Antibody Fv variants against CA_C3711

Target, the uncharacterized protein CA_C3711 from Clostridium acetobutylicum: MSERIDISIELNGQQLDFCIPTEITMGRFTELMHQVLKGGVMPQNWTLKLKDKNIKVDDTDLIKELPIGSGDVFCILPTQERQENLNENI

Starting Fv, with heavy chain (HC) and light chain (LC) each numbered sequentially: VH: QVQLQQWGAGLLKPSETLSLTCAVYGGSVRGHLLSWIRQPPGKGLEWIGEIFPWEITYYNPSLKSRVTMSVDTSKNQFSLKVSSVTAADTAVYFCARGDAEVYVIDVWGKGTTVTVSS VL: QSVLTQPPSASGTPGQRVSISCSGSSSNIEDNEVWWYQQLPGTAPKLLIFDNDERPSGVPDRFSGSKSGTSASLAISGLRSEDEADYYCAAKDARKVERVFGTGTKVTVL

Predicted starting complex, target first:
Amino acid sequence: MSERIDISIELNGQQLDFCIPTEITMGRFTELMHQVLKGGVMPQNWTLKLKDKNIKVDDTDLIKELPIGSGDVFCILPTQERQENLNENI
Amino acid sequence: QVQLQQWGAGLLKPSETLSLTCAVYGGSVRGHLLSWIRQPPGKGLEWIGEIFPWEITYYNPSLKSRVTMSVDTSKNQFSLKVSSVTAADTAVYFCARGDAEVYVIDVWGKGTTVTVSS
Amino acid sequence: QSVLTQPPSASGTPGQRVSISCSGSSSNIEDNEVWWYQQLPGTAPKLLIFDNDERPSGVPDRFSGSKSGTSASLAISGLRSEDEADYYCAAKDARKVERVFGTGTKVTVL
């Protein structure tokens, strides 16, 4: 089992607290959050963006190799029709 | 067809850690929703938390500070720990499995009665 | 903060129809699918209705679900003594992740 951190996703004015593994890529994490949060009022295309951190992140970066830890907050960033820009929006 | 078997210590003293395990037969833990739900004596159902694929985990906010859930895919099992128990944690604890695409909990374990003595 | 409210009890004689209401809000029942669970005395809950009105294999068609606005209903037609149980509605919350159960209804067959 990988080491895990507690992060939040800001959604609809609320923070949803998740416990997630750190031995997962940003791309995989984003893909899984699409699955978890799908439906409802979600934008059709979106990515995760760190709130109050301006770091550059690739899909292939492992979370454990990034300055991302417990207490970090992600928000939903609507995108145009493709997900290829995920890494450049963080 | 899919069946869940659960076990763990049923009698605890205050401040101890509750530890329960649930095994899946006739199916897999992988790619499914895995849940823990509890029912205090004579009361309704309270959802404790949910494990999504890749072990992304969401806990009931009222319990989050004391709850840990995990998956052991090699044993086809998942588990619950509740730390610092009090009499308020006395309940029957159920494990459950559901479909991760449509979020339906459809298979439940038989329950484990947990009593926290005073 | 959501609570799905059910009557604490309902009763009928064999052969009658019993209905159980489940009251919620736009953020749970109206916007999300409703499930119903049957809990026989001393047993685990069993899925009875999913997606508002669908029955799993093995659930008799005398059980039916419906939903209108912020309310859902479970009906038991042709009431039988084995239907004596607790019944719970459930739905997801607007946060998409949390599950909310109803307060439960004890059905008694007279």

Every structure and binding outcome described here came from computation, not from experiment.

Variant 1 was HC E55Q + HC E101W + LC R95F. In CDR-H2, HC E55 formed a salt bridge with target R4. HC E101 in CDR-H3 grazed target Q35 and K38, and LC R95 in CDR-L3 lay against target Q14 and L16. The combination was predicted to be strongly deleterious, so the starting design remained the parent sequence. No reliable pose emerged, leaving lost charges and added bulk as possible causes.

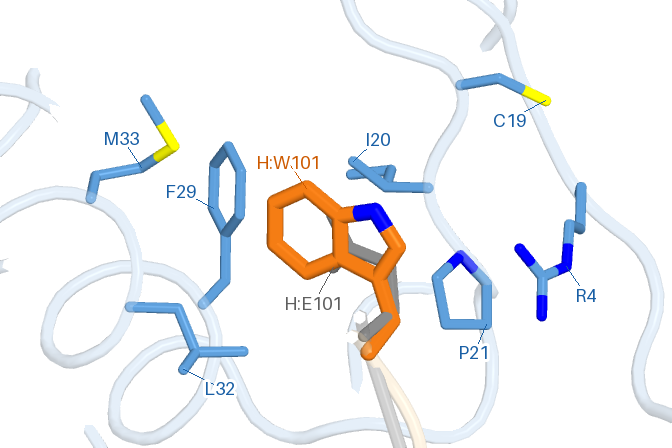
HC E101W near target R4, C19 and F29, with the old binder overlaid on the new pose (old side chain gray, new orange, target residues blue). In every panel, a dashed line is a polar contact in that particular model; the text follows the consensus of the predictions, so the two can differ.

Variant 2 carried HC V102T, at a CDR-H3 position with no persistent target contact. It was predicted to boost binding and became the parent sequence. Threonine, similar in size but more polar, made no lasting contact either, so the contacts did not explain the gain.

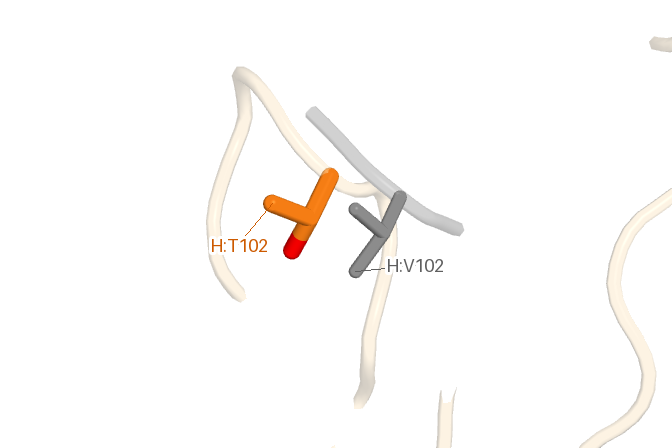
HC V102T, with no target residue near enough to draw.

Variant 3 combined HC T57I + LC V97Q. HC T57 hydrogen-bonded to target R4 and paired backbones with target C19, while LC V97 touched target F18 and V36. The pair was predicted to be neutral and was not kept. Isoleucine preserved only the backbone pairing. Glutamine reached target L11, L16 and L37 and bonded to the K38 backbone, so gains and losses may have cancelled.

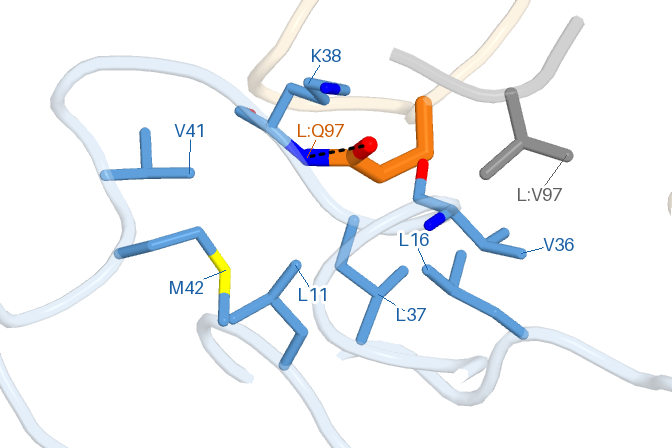
LC V97Q among target L11, L16, L37 and K38.

Variant 4 introduced LC A94S in CDR-L3, where alanine had no stable partner. Predicted binding was unchanged, and the parent sequence stayed. Serine only brushed the target loop at G39, G40 and V41, probably too lightly to matter.

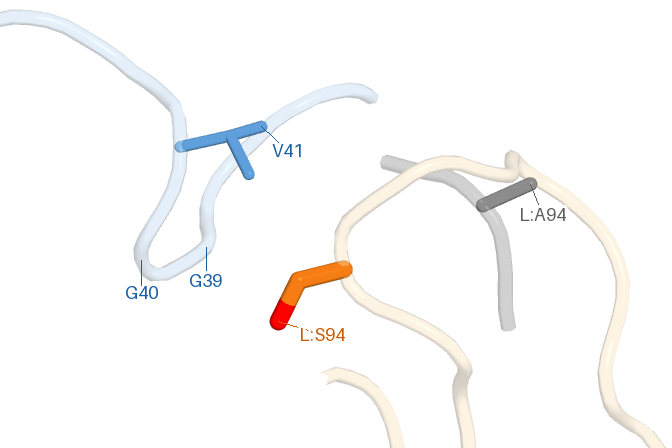
LC A94S beside target G39, G40 and V41, with the old binder overlaid on the new pose.

Variant 5 was HC F52S + HC T57G + HC E101Y. The phenylalanine rested on target V36, the threonine bonded to target R4 and C19, and the glutamate had a backbone hydrogen bond to target K38. These substitutions were predicted to diminish binding sharply and were dropped. The complex could not be placed with confidence. Lost hydrophobic packing, a looser CDR-H2 backbone or the ring at HC 101 could each have contributed.

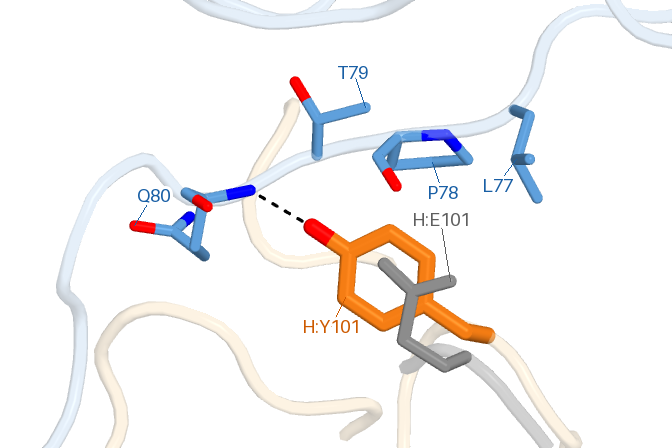
HC E101Y near target L77 to Q80, with the old binder overlaid on the new pose.

Variant 6 paired HC E55G + LC R95L, replacing the salt-bridge partner of target R4 and an arginine that now only skimmed target L11, N12, Q14 and L16. It was predicted to be highly deleterious and was discarded. With no dependable pose, the loss of the salt bridge in this background was only a tentative explanation.

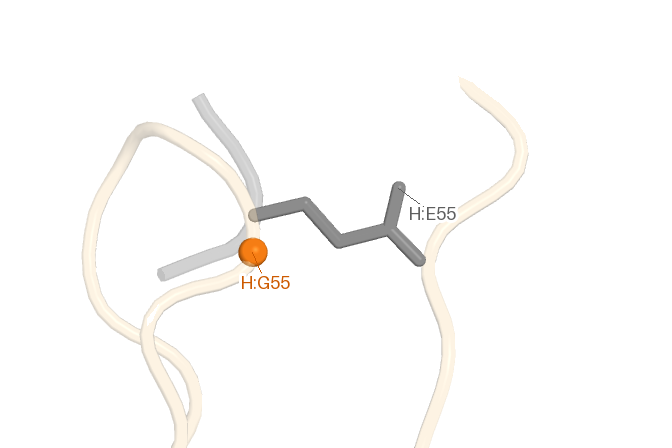
HC E55G, with the old binder overlaid on the new pose and no target residue in drawing range.

Variant 7, HC T57F + LC R95L, changed the same arginine along with the threonine bonded to target R4 and C19. The predicted effect was neutral, leaving the parent sequence in place. Phenylalanine lay against both target residues and kept the C19 backbone pairing, and leucine met target N12. Tolerance of LC R95L here suggested that HC E55G, alone or in combination, had mattered in variant 6.

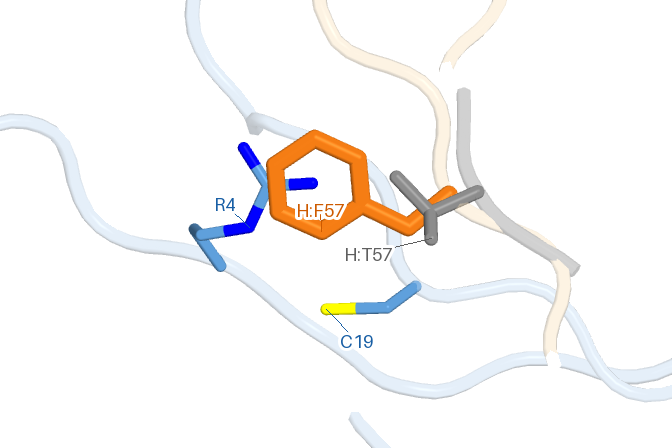
HC T57F with target R4 and C19.

Variant 8 was HC W54G + HC E101D + LC V97Q. The tryptophan, in CDR-H2, covered target I24, R28 and L32; the glutamate had its backbone bond to target K38; and the valine contacted target F18 and V36. The set was predicted to be beneficial and became the parent sequence. Glycine gave up most of the tryptophan's packing. The shorter aspartate kept the K38 bond and added a hydrogen bond to target Q35, while glutamine lay along target L16 and L37 and bonded to the K38 backbone. Polar groups plausibly suited this junction of helix and loop, although no substitution could be credited alone.

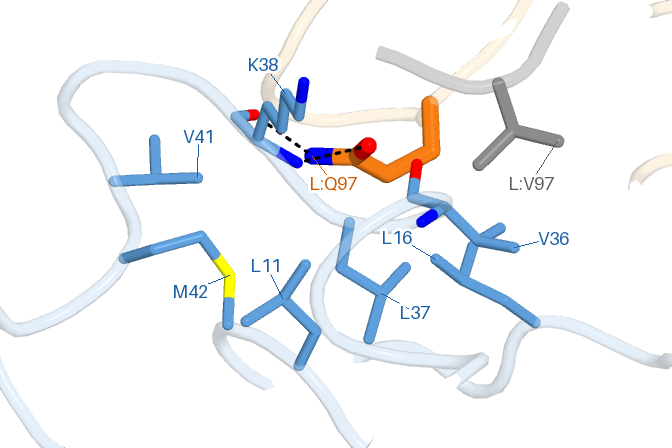
LC V97Q with target L16, V36, L37 and K38.

Variant 9 brought HC A100D + LC K92L + LC Q97F. HC A100 touched target Q35, LC K92 bonded to the target V36 backbone, and LC Q97 engaged target L16, L37 and K38. It was predicted to diminish binding and was set aside. Aspartate made a backbone bond to target Q35, leucine met G39, and phenylalanine contacted L16, F18, V36 and L37. Both LC positions lost their hydrogen bonds, as did HC D101, and the added hydrophobic contact apparently did not compensate.

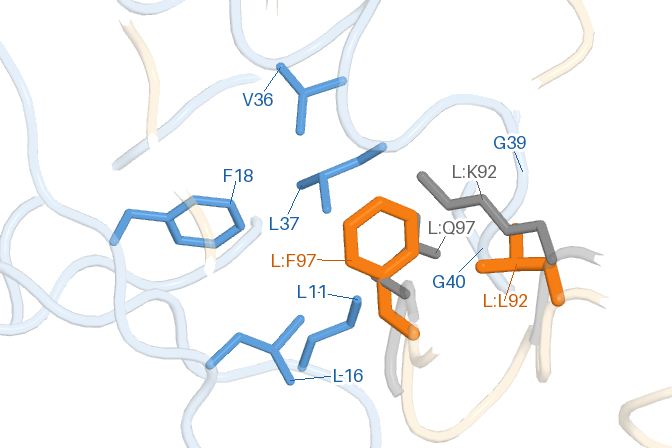
LC Q97F + LC K92L among target L16, F18, V36, L37 and G39.

Variant 10 joined HC E55G + LC E54K, changing the partner of target R4 and a CDR-L2 residue without regular target contact. It was predicted to be neutral and was not adopted. Glycine lost the salt bridge but retained the backbone bond to R4, and lysine found no partner. The salt bridge thus seemed dispensable here, perhaps because contacts acquired since variant 6 supported the pose.

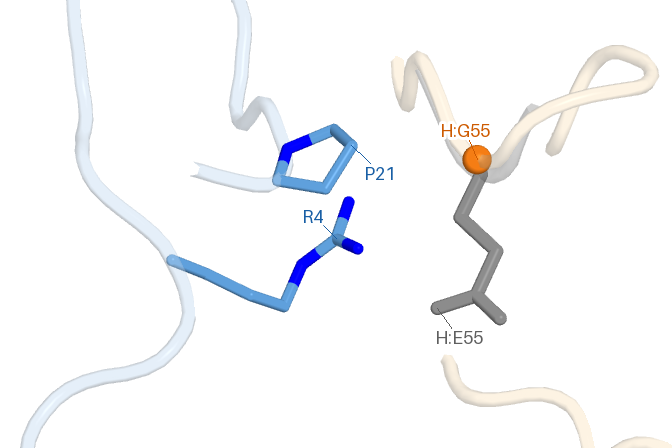
HC E55G beside target R4 and P21.

Variant 11 was HC Y58H + HC D101E. The tyrosine spanned target strand residues L16, D17 and F18, and the aspartate bonded to target Q35 and K38. Modelled binding held level, so the parent sequence stood. Histidine touched only F18, whereas glutamate kept the hydrogen bonds and added a salt bridge to K38. That gain may have offset the smaller ring and contacts lost by HC Y103.

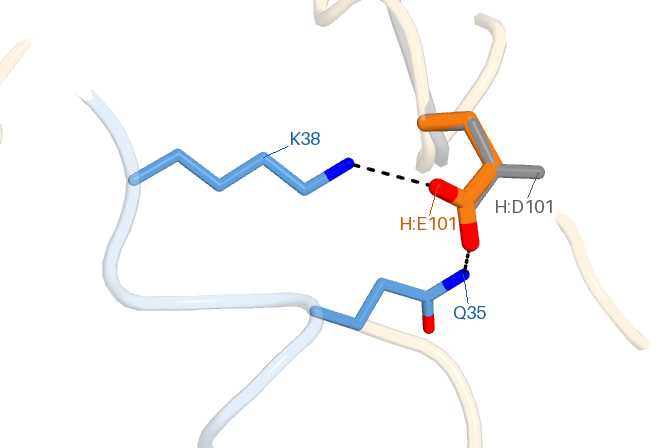
HC D101E with target Q35 and K38.

Variant 12 comprised HC T57F + HC D101Y + HC Y103F. The threonine bonded to target R4 and C19 and the aspartate to Q35 and K38, while HC Y103 bonded to the target Q35 and V36 backbone and leaned on K38. A large loss of binding was predicted, and the variant was dropped. HC F57 kept the backbone pairing, but HC Y101 lost the Q35 hydrogen bond and HC F103 retained only K38 packing. Since HC T57F had been tolerated earlier, the lost CDR-H3 polar contacts were the likelier cause.

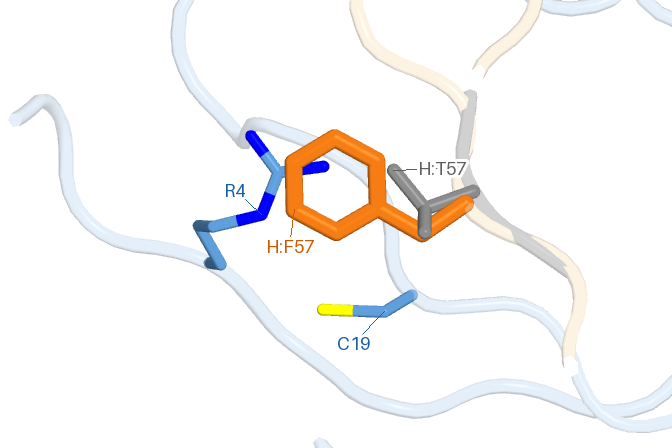
HC T57F next to target R4 and C19.

Variant 13 revisited LC A94S, with the alanine now resting on target G39. The substitution was again predicted to be neutral and was not retained. Serine contacted target V41 instead, apparently an even trade.

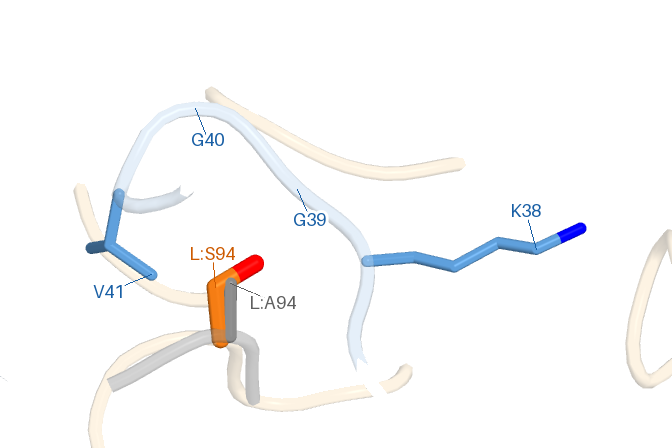
LC A94S alongside target K38 to V41.

Variant 14, LC A94W, put a large ring in place of the same alanine at target G39. Predicted binding hardly moved, and the parent sequence stayed. Tryptophan spread over target G39, G40 and V41, but HC D101 and LC Q97 lost their bonds to target K38, possibly cancelling the extra packing.

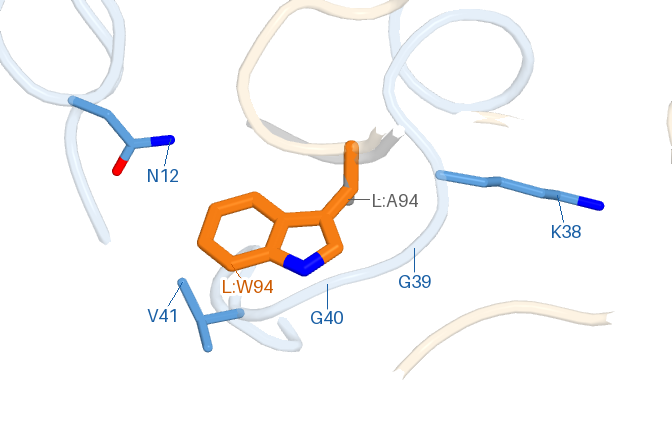
LC A94W with target N12 and K38 to V41.

Variant 15 was HC Y103H + LC A94S. The tyrosine engaged target Q35, V36 and K38, and the alanine touched target G39. The pair was predicted to boost binding slightly and became the parent sequence. Histidine kept the Q35 backbone bond and sat against V36 and K38, while serine stayed on G39. Because LC A94S alone had been neutral, the compact, polar histidine probably contributed, by itself or with the serine.

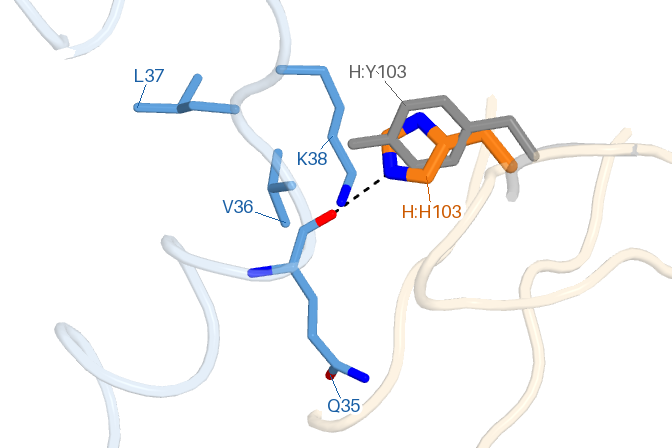
HC Y103H beside target Q35 to K38.

Variant 16 combined HC T57F + LC D31F + LC R95N. HC T57 bonded to target R4 and C19, LC D31 in CDR-L1 grazed target G40, and LC R95 had a backbone bond to target Q14. The set was predicted to be neutral and was not kept. HC F57 preserved the C19 pairing, LC F31 remained peripheral, and LC N95 bonded to target N12, suggesting an exchange of comparable contacts.

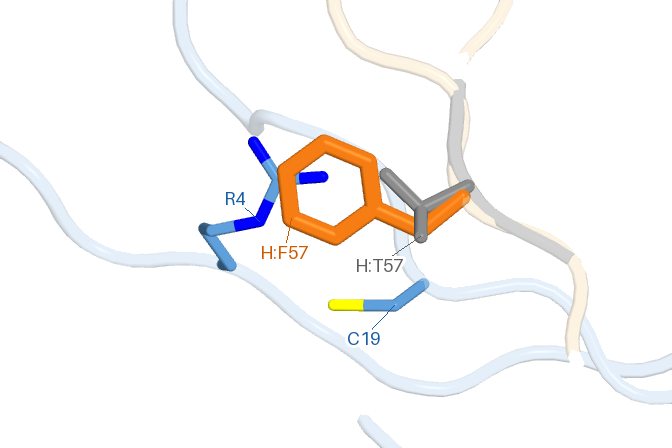
HC T57F near target R4 and C19.

Variant 17 carried HC Y58K + HC D101E, replacing the tyrosine over target L16 to F18 and the aspartate at target Q35 and K38. No clear change in binding was predicted, and the parent sequence remained. Lysine touched only F18, while glutamate kept the hydrogen bonds. New contacts from HC R30 and HC G31 to target E88, N89 and I90 may have balanced the reduced strand coverage.

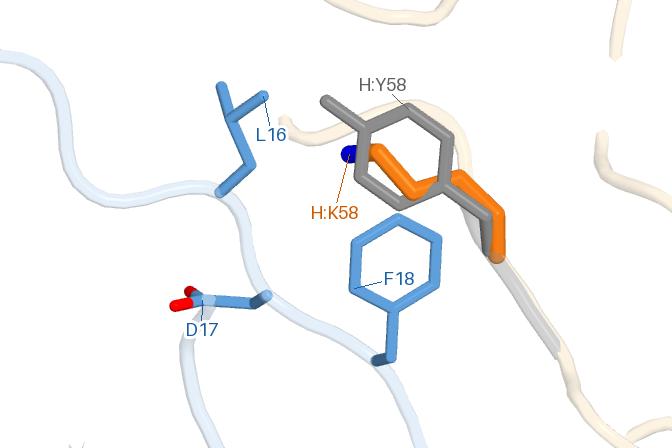
HC Y58K with target L16, D17 and F18.

Variant 18 was LC K96T, at a CDR-L3 position that lightly touched target Q14 and L16. It was predicted to be neutral and was not carried forward. Threonine stayed equally marginal, consistent with a minor role for this side chain.

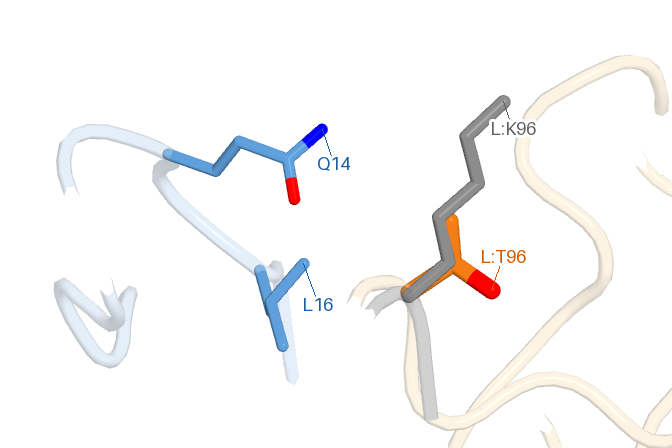
LC K96T near target Q14 and L16.

The best design was variant 15, carrying HC W54G + HC E101D + HC V102T + HC Y103H + LC A94S + LC V97Q. It was predicted to bind far better than the start, with a confidently modelled interface.

Final sequence: VH: QVQLQQWGAGLLKPSETLSLTCAVYGGSVRGHLLSWIRQPPGKGLEWIGEIFPGEITYYNPSLKSRVTMSVDTSKNQFSLKVSSVTAADTAVYFCARGDADTHVIDVWGKGTTVTVSS VL: QSVLTQPPSASGTPGQRVSISCSGSSSNIEDNEVWWYQQLPGTAPKLLIFDNDERPSGVPDRFSGSKSGTSASLAISGLRSEDEADYYCAAKDSRKQERVFGTGTKVTVL

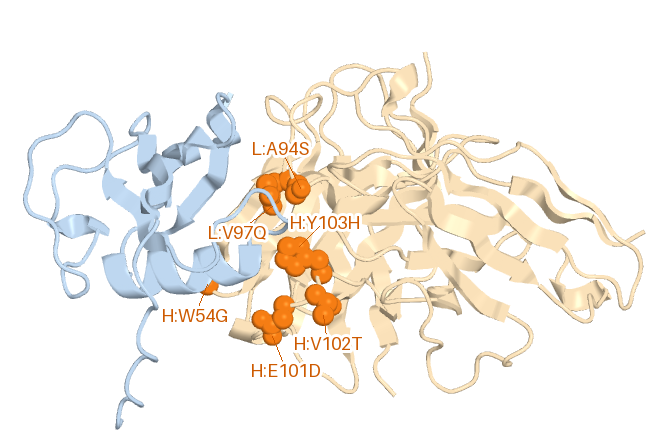
The final complex, with the target pale blue, the binder pale orange and side chains differing from the start as orange spheres.

Overall, the predictions favored a hydrophobic CDR-H2 core, with HC F52 on target V36 and HC I56 among target I20, F29, L32 and V36, though neither was varied alone. HC 57 paired with target C19 through its backbone and tolerated threonine, isoleucine or phenylalanine. HC Y58 covered the target strand beside the salt bridge from HC K64 to target D17, but histidine or lysine sufficed at HC 58 alongside HC D101E. Glutamate was the safer choice at HC 55, facing target R4, although a later background tolerated glycine. HC 54 did not need a large ring, and threonine was favored at HC 102 without steady contact.

Around target Q35 to K38, the predictions favored hydrogen-bonding side chains: aspartate or glutamate at HC 101, histidine or tyrosine at HC 103, and glutamine at LC 97. Extra bulk at LC 94 or LC 31 brought no predicted benefit. The changes to avoid, though tested only in combination, were aromatic residues at HC 101 and hydrophobic substitutions that removed hydrogen bonds to this stretch of the target.